# A nanobody against a BrnT family toxin

## The target and its site

Our target was a BrnT family toxin from the Terrabacteria group. The site was a surface of beta strands with adjoining loops and helices, where hydrophobic and aromatic patches lay beside acidic ones.

Target sequence: MGGVALVRLPVAYKWNRTYTLRMRIEWDQRKNRANVRKHQLDFADAWKVFLRPLLVALDERSGLEFPEDRLIGIGMLDETRNVVIVFTELNEDVIRVISLRKALAHERERYQEAFRDEFGSV

Starting nanobody: QVQLQESGGGLVQPGGSLRLSCAASGFLSRWSTLSWVRQAPGEGREWVSDIIVPDGRTFYADSVKGRFTIARDNVKNTLYLLMDSLKSDDTAVYYCARGLALSVGLIVVGPIHWGQGTQVTVSS

This is the structural model for those sequences.
Amino acid sequence: MGGVALVRLPVAYKWNRTYTLRMRIEWDQRKNRANVRKHQLDFADAWKVFLRPLLVALDERSGLEFPEDRLIGIGMLDETRNVVIVFTELNEDVIRVISLRKALAHERERYQEAFRDEFGSV
Amino acid sequence: QVQLQESGGGLVQPGGSLRLSCAASGFLSRWSTLSWVRQAPGEGREWVSDIIVPDGRTFYADSVKGRFTIARDNVKNTLYLLMDSLKSDDTAVYYCARGLALSVGLIVVGPIHWGQGTQVTVSS
Repeated sequence: MGGVALVRLPVAYKWNRTYTLRMRIEWDQRKNRANVRKHQLDFADAWKVFLRPLLVALDERSGLEFPEDRLIGIGMLDETRNVVIVFTELNEDVIRVISLRKALAHERERYQEAFRDEFGSV
Repeated sequence: QVQLQESGGGLVQPGGSLRLSCAASGFLSRWSTLSWVRQAPGEGREWVSDIIVPDGRTFYADSVKGRFTIARDNVKNTLYLLMDSLKSDDTAVYYCARGLALSVGLIVVGPIHWGQGTQVTVSS
């Protein structure tokens, strides 16, 4: 997580429905079909990840292996499923999903540590 | 690609004031958290202040609270840090950084885009 998450953010952020309703999520259907076969997770459900706290870093290969900034997030698909999402920002209101999979044990630990104070202090 | 460019650093005496600016160019999502982060010589990066673009809430590290003010000009797409009552401990390179504020509920998103920094030196 390079320079991400090492900078402690002391404040819980709250959304209202207006912010969430303006964000669109899109994807390549061929990549989604491959993702469903490999990971049993459908990009159509990816919007749920953005309803919960998300730990994000810039993929270090951005600008090197691909021209766009790709972001790697560790988040929750629901109350129990910890996932890793790879995505890019296309414009002000549109996100394109590239990959969605279950988080590995060390990724789950990283997520829990990053958000321990945010959840524990409520 | 998002690009961030800091300016306004310089040499100032203790008790003095400075205003840092961060001009953003390229695409910048309205779902951003914008931050000031500083790094003193030989030390790690220290978070200074945040502003949450969607709702305008601001946050400060205890070490700068009451002395620094973060502000954003939405029209110019420019982030500011107004620094008053400067102390020698404030000497550092100051970075502008962008994170995300994309979900309902709690978002803790570290910076994903960084500027190149501007030097602030507080010395008599």

All structures and binding outcomes here came from computation, not measurement. Numbering runs sequentially along each chain, and residues belong to the binder unless identified as the target's.

At the start, the binder's CDR1 loop faced an acidic stretch, target Glu89 to Asp93. CDR2 covered target Tyr13 and Tyr19, and CDR3 spread over a hydrophobic patch around target Val56. Each round mutated the best design so far, the template, and was compared with it.

## The three loops and the acidic stretch

Round 1 looked at L102E/L106V, and the prediction was reduced binding. In CDR3, Leu102 had rested on target Phe50 and Leu106 on target Glu118. The variant could not be placed reliably. A carboxylate beside a phenyl ring may have been costly, but the two mutations were not separated.

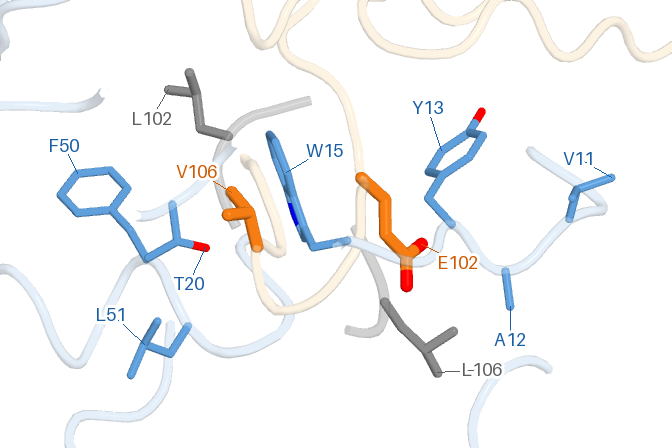
L102E/L106V overlaid on the template's pose near target Tyr13, Trp15 and Phe50, with old side chains gray, new ones orange and target residues blue. Throughout, dashed lines are the polar contacts of just the one model drawn; the text goes by what most predictions agree on, which may be fewer bonds.

In round 2, S29D/I52P was a change predicted to lower affinity. Ser29 had grazed target Glu89 and Glu92, while Ile52 lay against target Tyr13. With no dependable pose for the variant, repulsion between Asp29 and those glutamates was only a possible explanation.

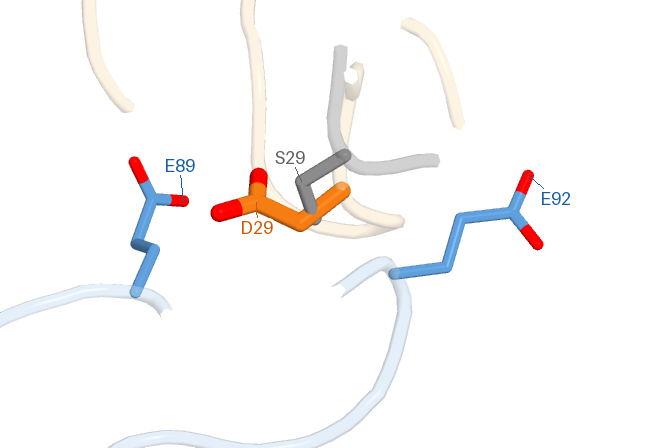
S29D overlaid on the template's pose beside target Glu89 and Glu92.

When round 3 introduced L28N, we saw looser predicted binding. Leu28 in CDR1 had only brushed target Glu92, yet the variant's placement became uncertain. So slight a contact did not explain the loss.

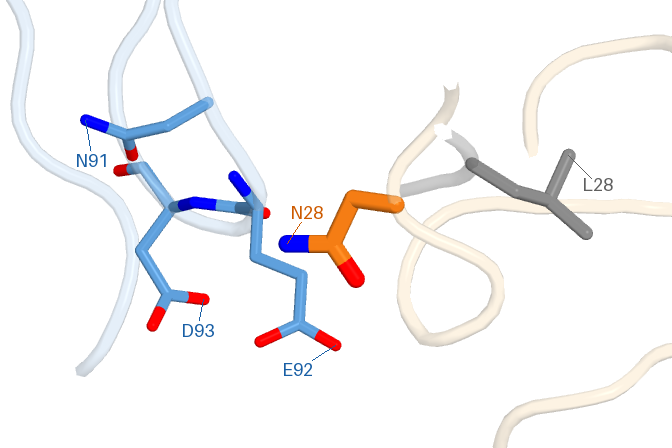
L28N overlaid on the template's pose near target Asn91, Glu92 and Asp93.

Round 4 tried S103M/L106T, and the prediction was little change in binding. Met103 leaned on target Arg52, which serine had only skimmed, while Thr106 gave up leucine's packing on target Glu118 and grazed target Tyr13. Gain and loss may have cancelled, and the template stayed.

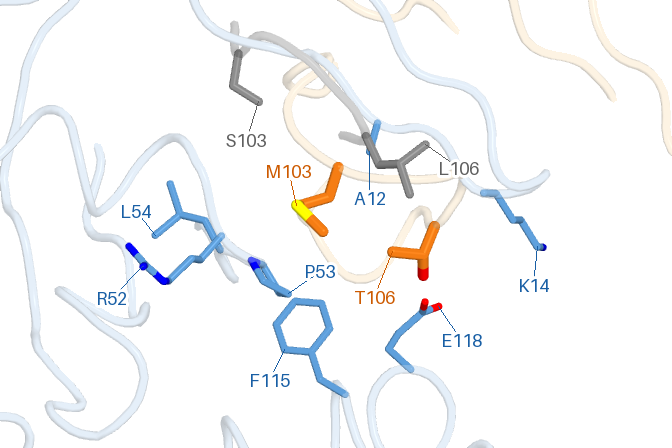
S103M/L106T near target Arg52, Pro53 and Glu118, with the template overlaid on the new pose.

Round 5's R30P/V104S was computed to be affinity-reducing. Arg30 had formed a salt bridge with target Asp93, and Val104 had lightly touched target Leu51 and Arg52. No trustworthy pose emerged. Proline lacks arginine's charge and restricts the backbone, either of which could have mattered.

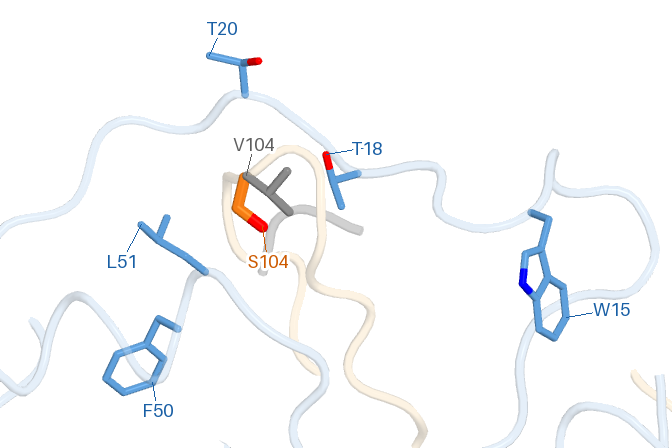
V104S near target Trp15, Phe50 and Leu51.

With W31K/I107T in round 6, modelled binding loosened. Trp31 had skimmed target Glu92 and Asp93, and Ile107 target Tyr13, Pro53, Leu54 and Phe115. The new arrangement was uncertain, but losing two hydrophobic side chains may have outweighed any attraction between lysine and the acids.

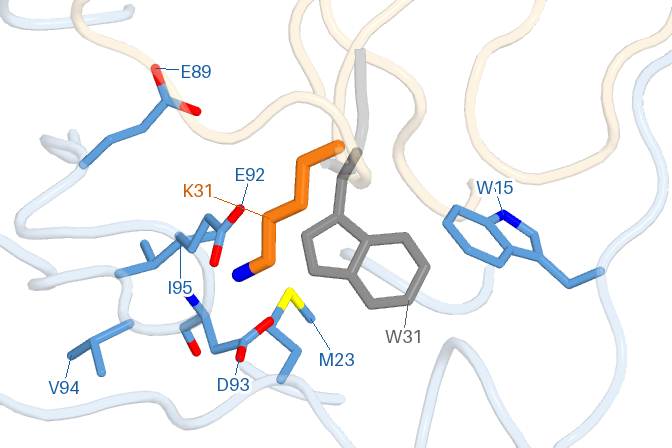
W31K overlaid on the template's pose among target Met23, Glu89, Asp93 and Ile95.

Round 7 examined R30D/V104I, and the prediction was weaker binding. The variant found no convincing placement. Ile104 added just one carbon at a marginal contact, whereas Asp30 replaced the partner of target Asp93 with a like charge, making it the likelier cause.

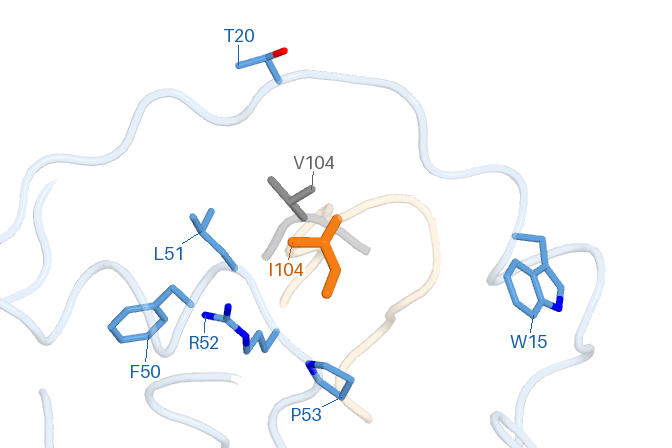
V104I near target Phe50, Leu51 and Arg52.

## CDR3 and the hydrophobic patch

In round 8, R98L lowered the complex's predicted affinity. Arg98, at the base of CDR3, had made a salt bridge with target Glu89, and without it the pose was unreliable. This single mutation suggested that a hydrocarbon could not stand in for that positive charge.

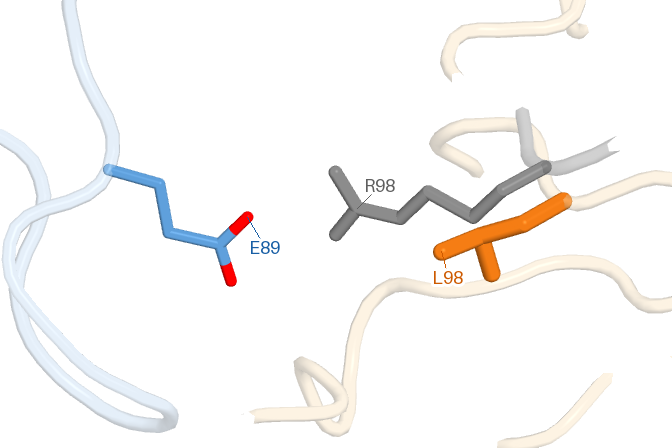
R98L beside target Glu89.

Introducing A101V/V104Y in round 9 gave looser computed binding. Ala101 had held no steady contact, and Val104 only glancing ones with target Leu51 and Arg52. Both mutations added bulk, but without a credible pose the cause remained open.

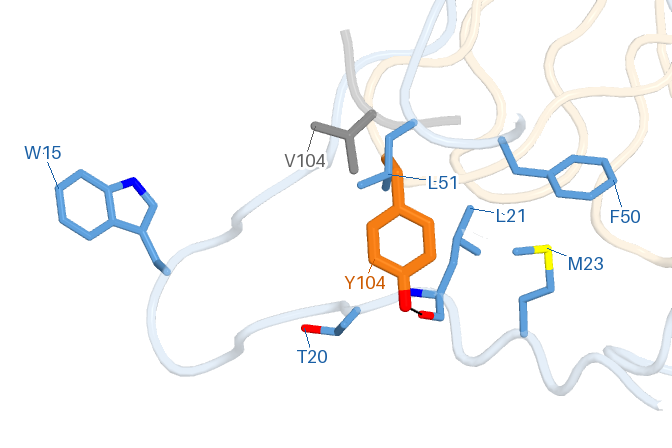
V104Y among target Trp15, Met23, Phe50 and Leu51.

Round 10 looked at L100E, and the prediction was reduced binding. Leu100 had sat against target Val56, and the variant could not be positioned with confidence. Glutamate is costly to strip of water, so it probably suited this hydrophobic patch poorly.

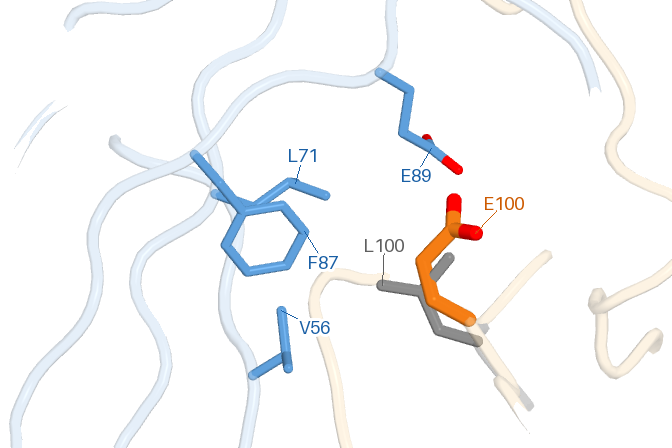
L100E overlaid on the template's pose near target Val56, Leu71, Phe87 and Glu89.

## Around the target's tyrosines

Round 11's R57S/A101L was predicted to enhance affinity. Neither original residue had held a steady contact. Now Ser57 in CDR2 hydrogen-bonded to target Arg17, and Leu101 packed against target Val11, Tyr13 and Leu21. The binder's Asp55 also gained a salt bridge to target Arg17, and its Thr33 met target Tyr13.

Removing a positive charge plausibly let the target's arginine approach, while leucine filled hydrophobic space beyond alanine's reach. Neither could take sole credit, and both entered the template.

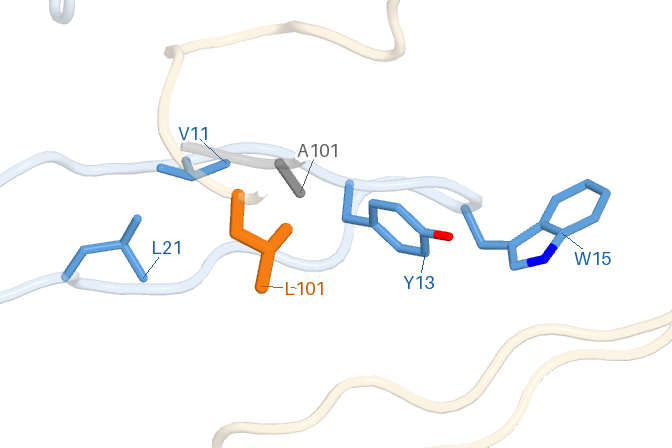
A101L among target Val11, Tyr13, Trp15 and Leu21.

When round 12 introduced I52P, we saw tighter predicted binding, and the mutation was kept. Proline touched target Tyr13 and Tyr19, as isoleucine had. Pro54 gained packing on target Tyr19 and Phe59 on target Lys14, although Ser29 lost its packing on target Glu92 and Thr33 on target Tyr13.

Proline may have held CDR2 in a better-fitting shape. Its poor showing in round 2 could therefore have reflected the accompanying S29D or the different template.

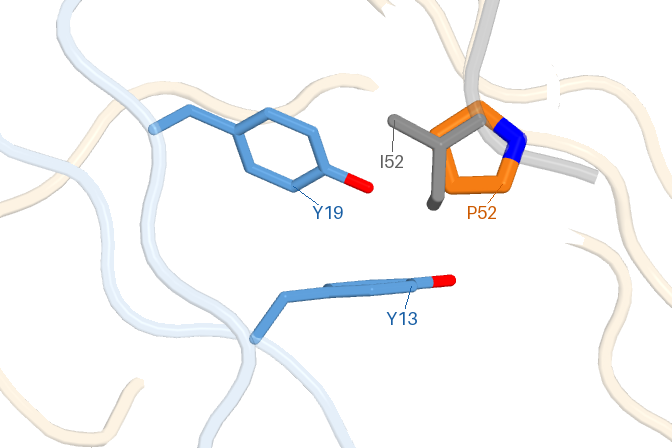
I52P against target Tyr13 and Tyr19.

## Across the strands and their edges

Round 13 tried F27Y/L101N, and the prediction was weaker binding. Tyr27 added hydrogen bonds to the backbone of target Glu89 and Leu90 but lost phenylalanine's contact with target Glu92. Asn101, like leucine, lay on target Tyr13. Despite some new packing elsewhere, Arg30 lost a salt bridge to target Glu92, Phe59 left target Lys14, and Leu100 left target Val56. Perhaps the new bonds did not repay the burial of polar groups.

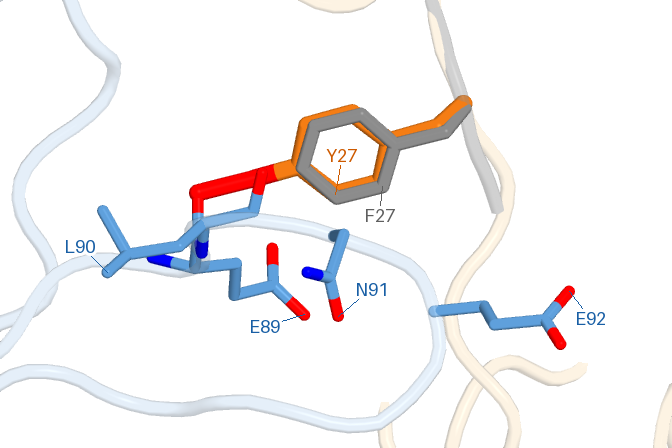
F27Y beside target Glu89, Leu90, Asn91 and Glu92.

In round 14, I107P/V109Y raised the modelled affinity and became the template. Ile107 had rested on target Pro53 and Phe115, whereas Pro107 met target Lys14. Val109 had grazed target Leu54, and Tyr109 made no lasting contact. Meanwhile Leu102 gained packing on target Phe50, and Ile112 on target Ala57. The pair may have worked by reshaping CDR3 and seating its other side chains better.

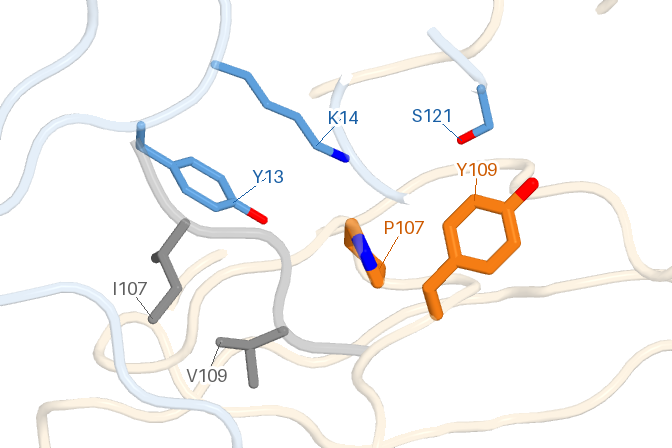
I107P/V109Y with target Tyr13, Lys14 and Ser121, the previous template overlaid on the new pose.

With F27T/I112L in round 15, predicted binding held about steady, and the template was unchanged. Leu112 covered target Val56, Ala57 and Leu71 just as isoleucine had. The smaller Thr27 kept target Asn91 and Glu92 but lost target Glu89 and Leu90. New contacts, from Val104 to target Leu51 and from Tyr109 to target Ala114, may have compensated.

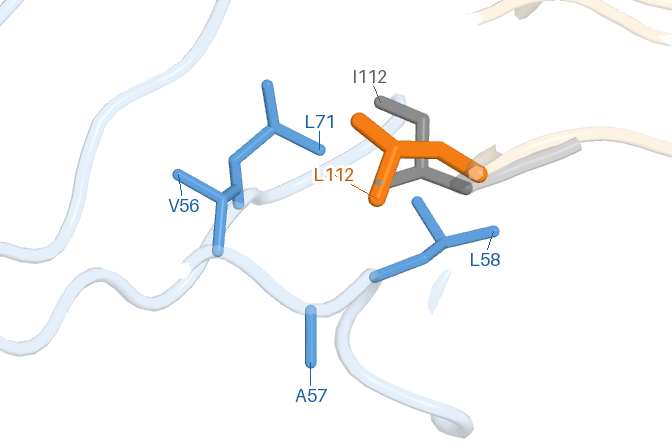
I112L near target Val56, Ala57, Leu58 and Leu71.

Round 16 examined S29R/V104W, and the prediction was a large loss of binding. Ser29 had hydrogen-bonded to target Glu89, while Arg29 bonded to the backbone of target Glu89 and Leu90. Trp104 pressed on target Leu51, where valine had skimmed target Pro53, Leu54 and Phe115. The binder's Trp31 and Tyr109 gained packing, but its Phe27 came away from target Glu89, Leu90 and Asn91. The bulkier pair may have disturbed a better existing fit.

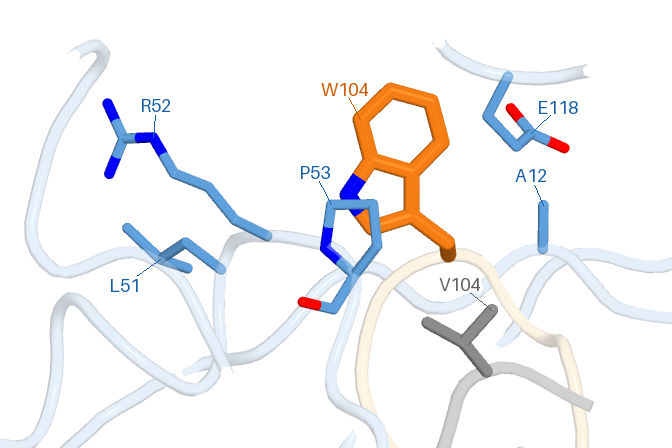
V104W near target Leu51, Arg52 and Pro53, with the template overlaid on the new pose.

Round 17's D50K/P54L was computed to be affinity-reducing. Asp50 had hydrogen-bonded to target Tyr13 and paired with target Lys14, but Lys50 held no steady contact. Leu54 kept proline's contact with target Tyr19 and lost target Leu21. The pose shifted, and despite new packing elsewhere, Asp55 and Ser57 both let go of target Arg17. Repulsion between the two lysines was a plausible cause, though losing proline's rigidity may have contributed.

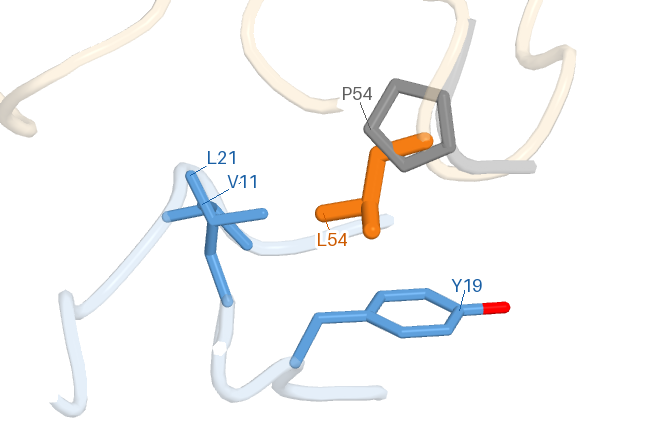
P54L near target Val11, Tyr19 and Leu21.

## The whole interface

The best design was the round 14 template, carrying I52P/R57S/A101L/I107P/V109Y. It was predicted to bind far better than the start, with a confidently modelled interface.

Its sequence: QVQLQESGGGLVQPGGSLRLSCAASGFLSRWSTLSWVRQAPGEGREWVSDIPVPDGSTFYADSVKGRFTIARDNVKNTLYLLMDSLKSDDTAVYYCARGLLLSVGLPVYGPIHWGQGTQVTVSS

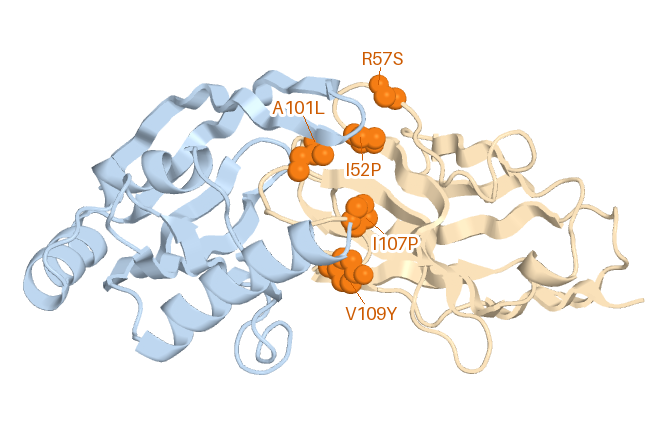
The final complex, with the target pale blue, the binder pale orange and side chains that differ from the start as orange spheres.

So what did this target want? Along its acidic stretch, the predictions favored Arg98 opposite target Glu89 and Arg30 opposite target Asp93, with a small polar Ser29 and aromatic packing from Phe27 and Trp31. In CDR2, they favored prolines at 52 and 54 against the target's tyrosines, Asp50 for target Lys14, and Asp55 with a small, neutral Ser57 for target Arg17. In CDR3, they favored leucines at 100 to 102 and isoleucine or leucine at 112 on the hydrophobic surfaces, along with the Pro107 and Tyr109 pair.

The predictions argued most directly against asparagine at 28, leucine at 98 and glutamate at 100. Paired mutations also cautioned against acids at 29, 30 or 102, lysine at 31 or 50, and added bulk at 29 and 104 together. Above all, they favored new contacts that left the charge pairs and the main hydrophobic packing in place.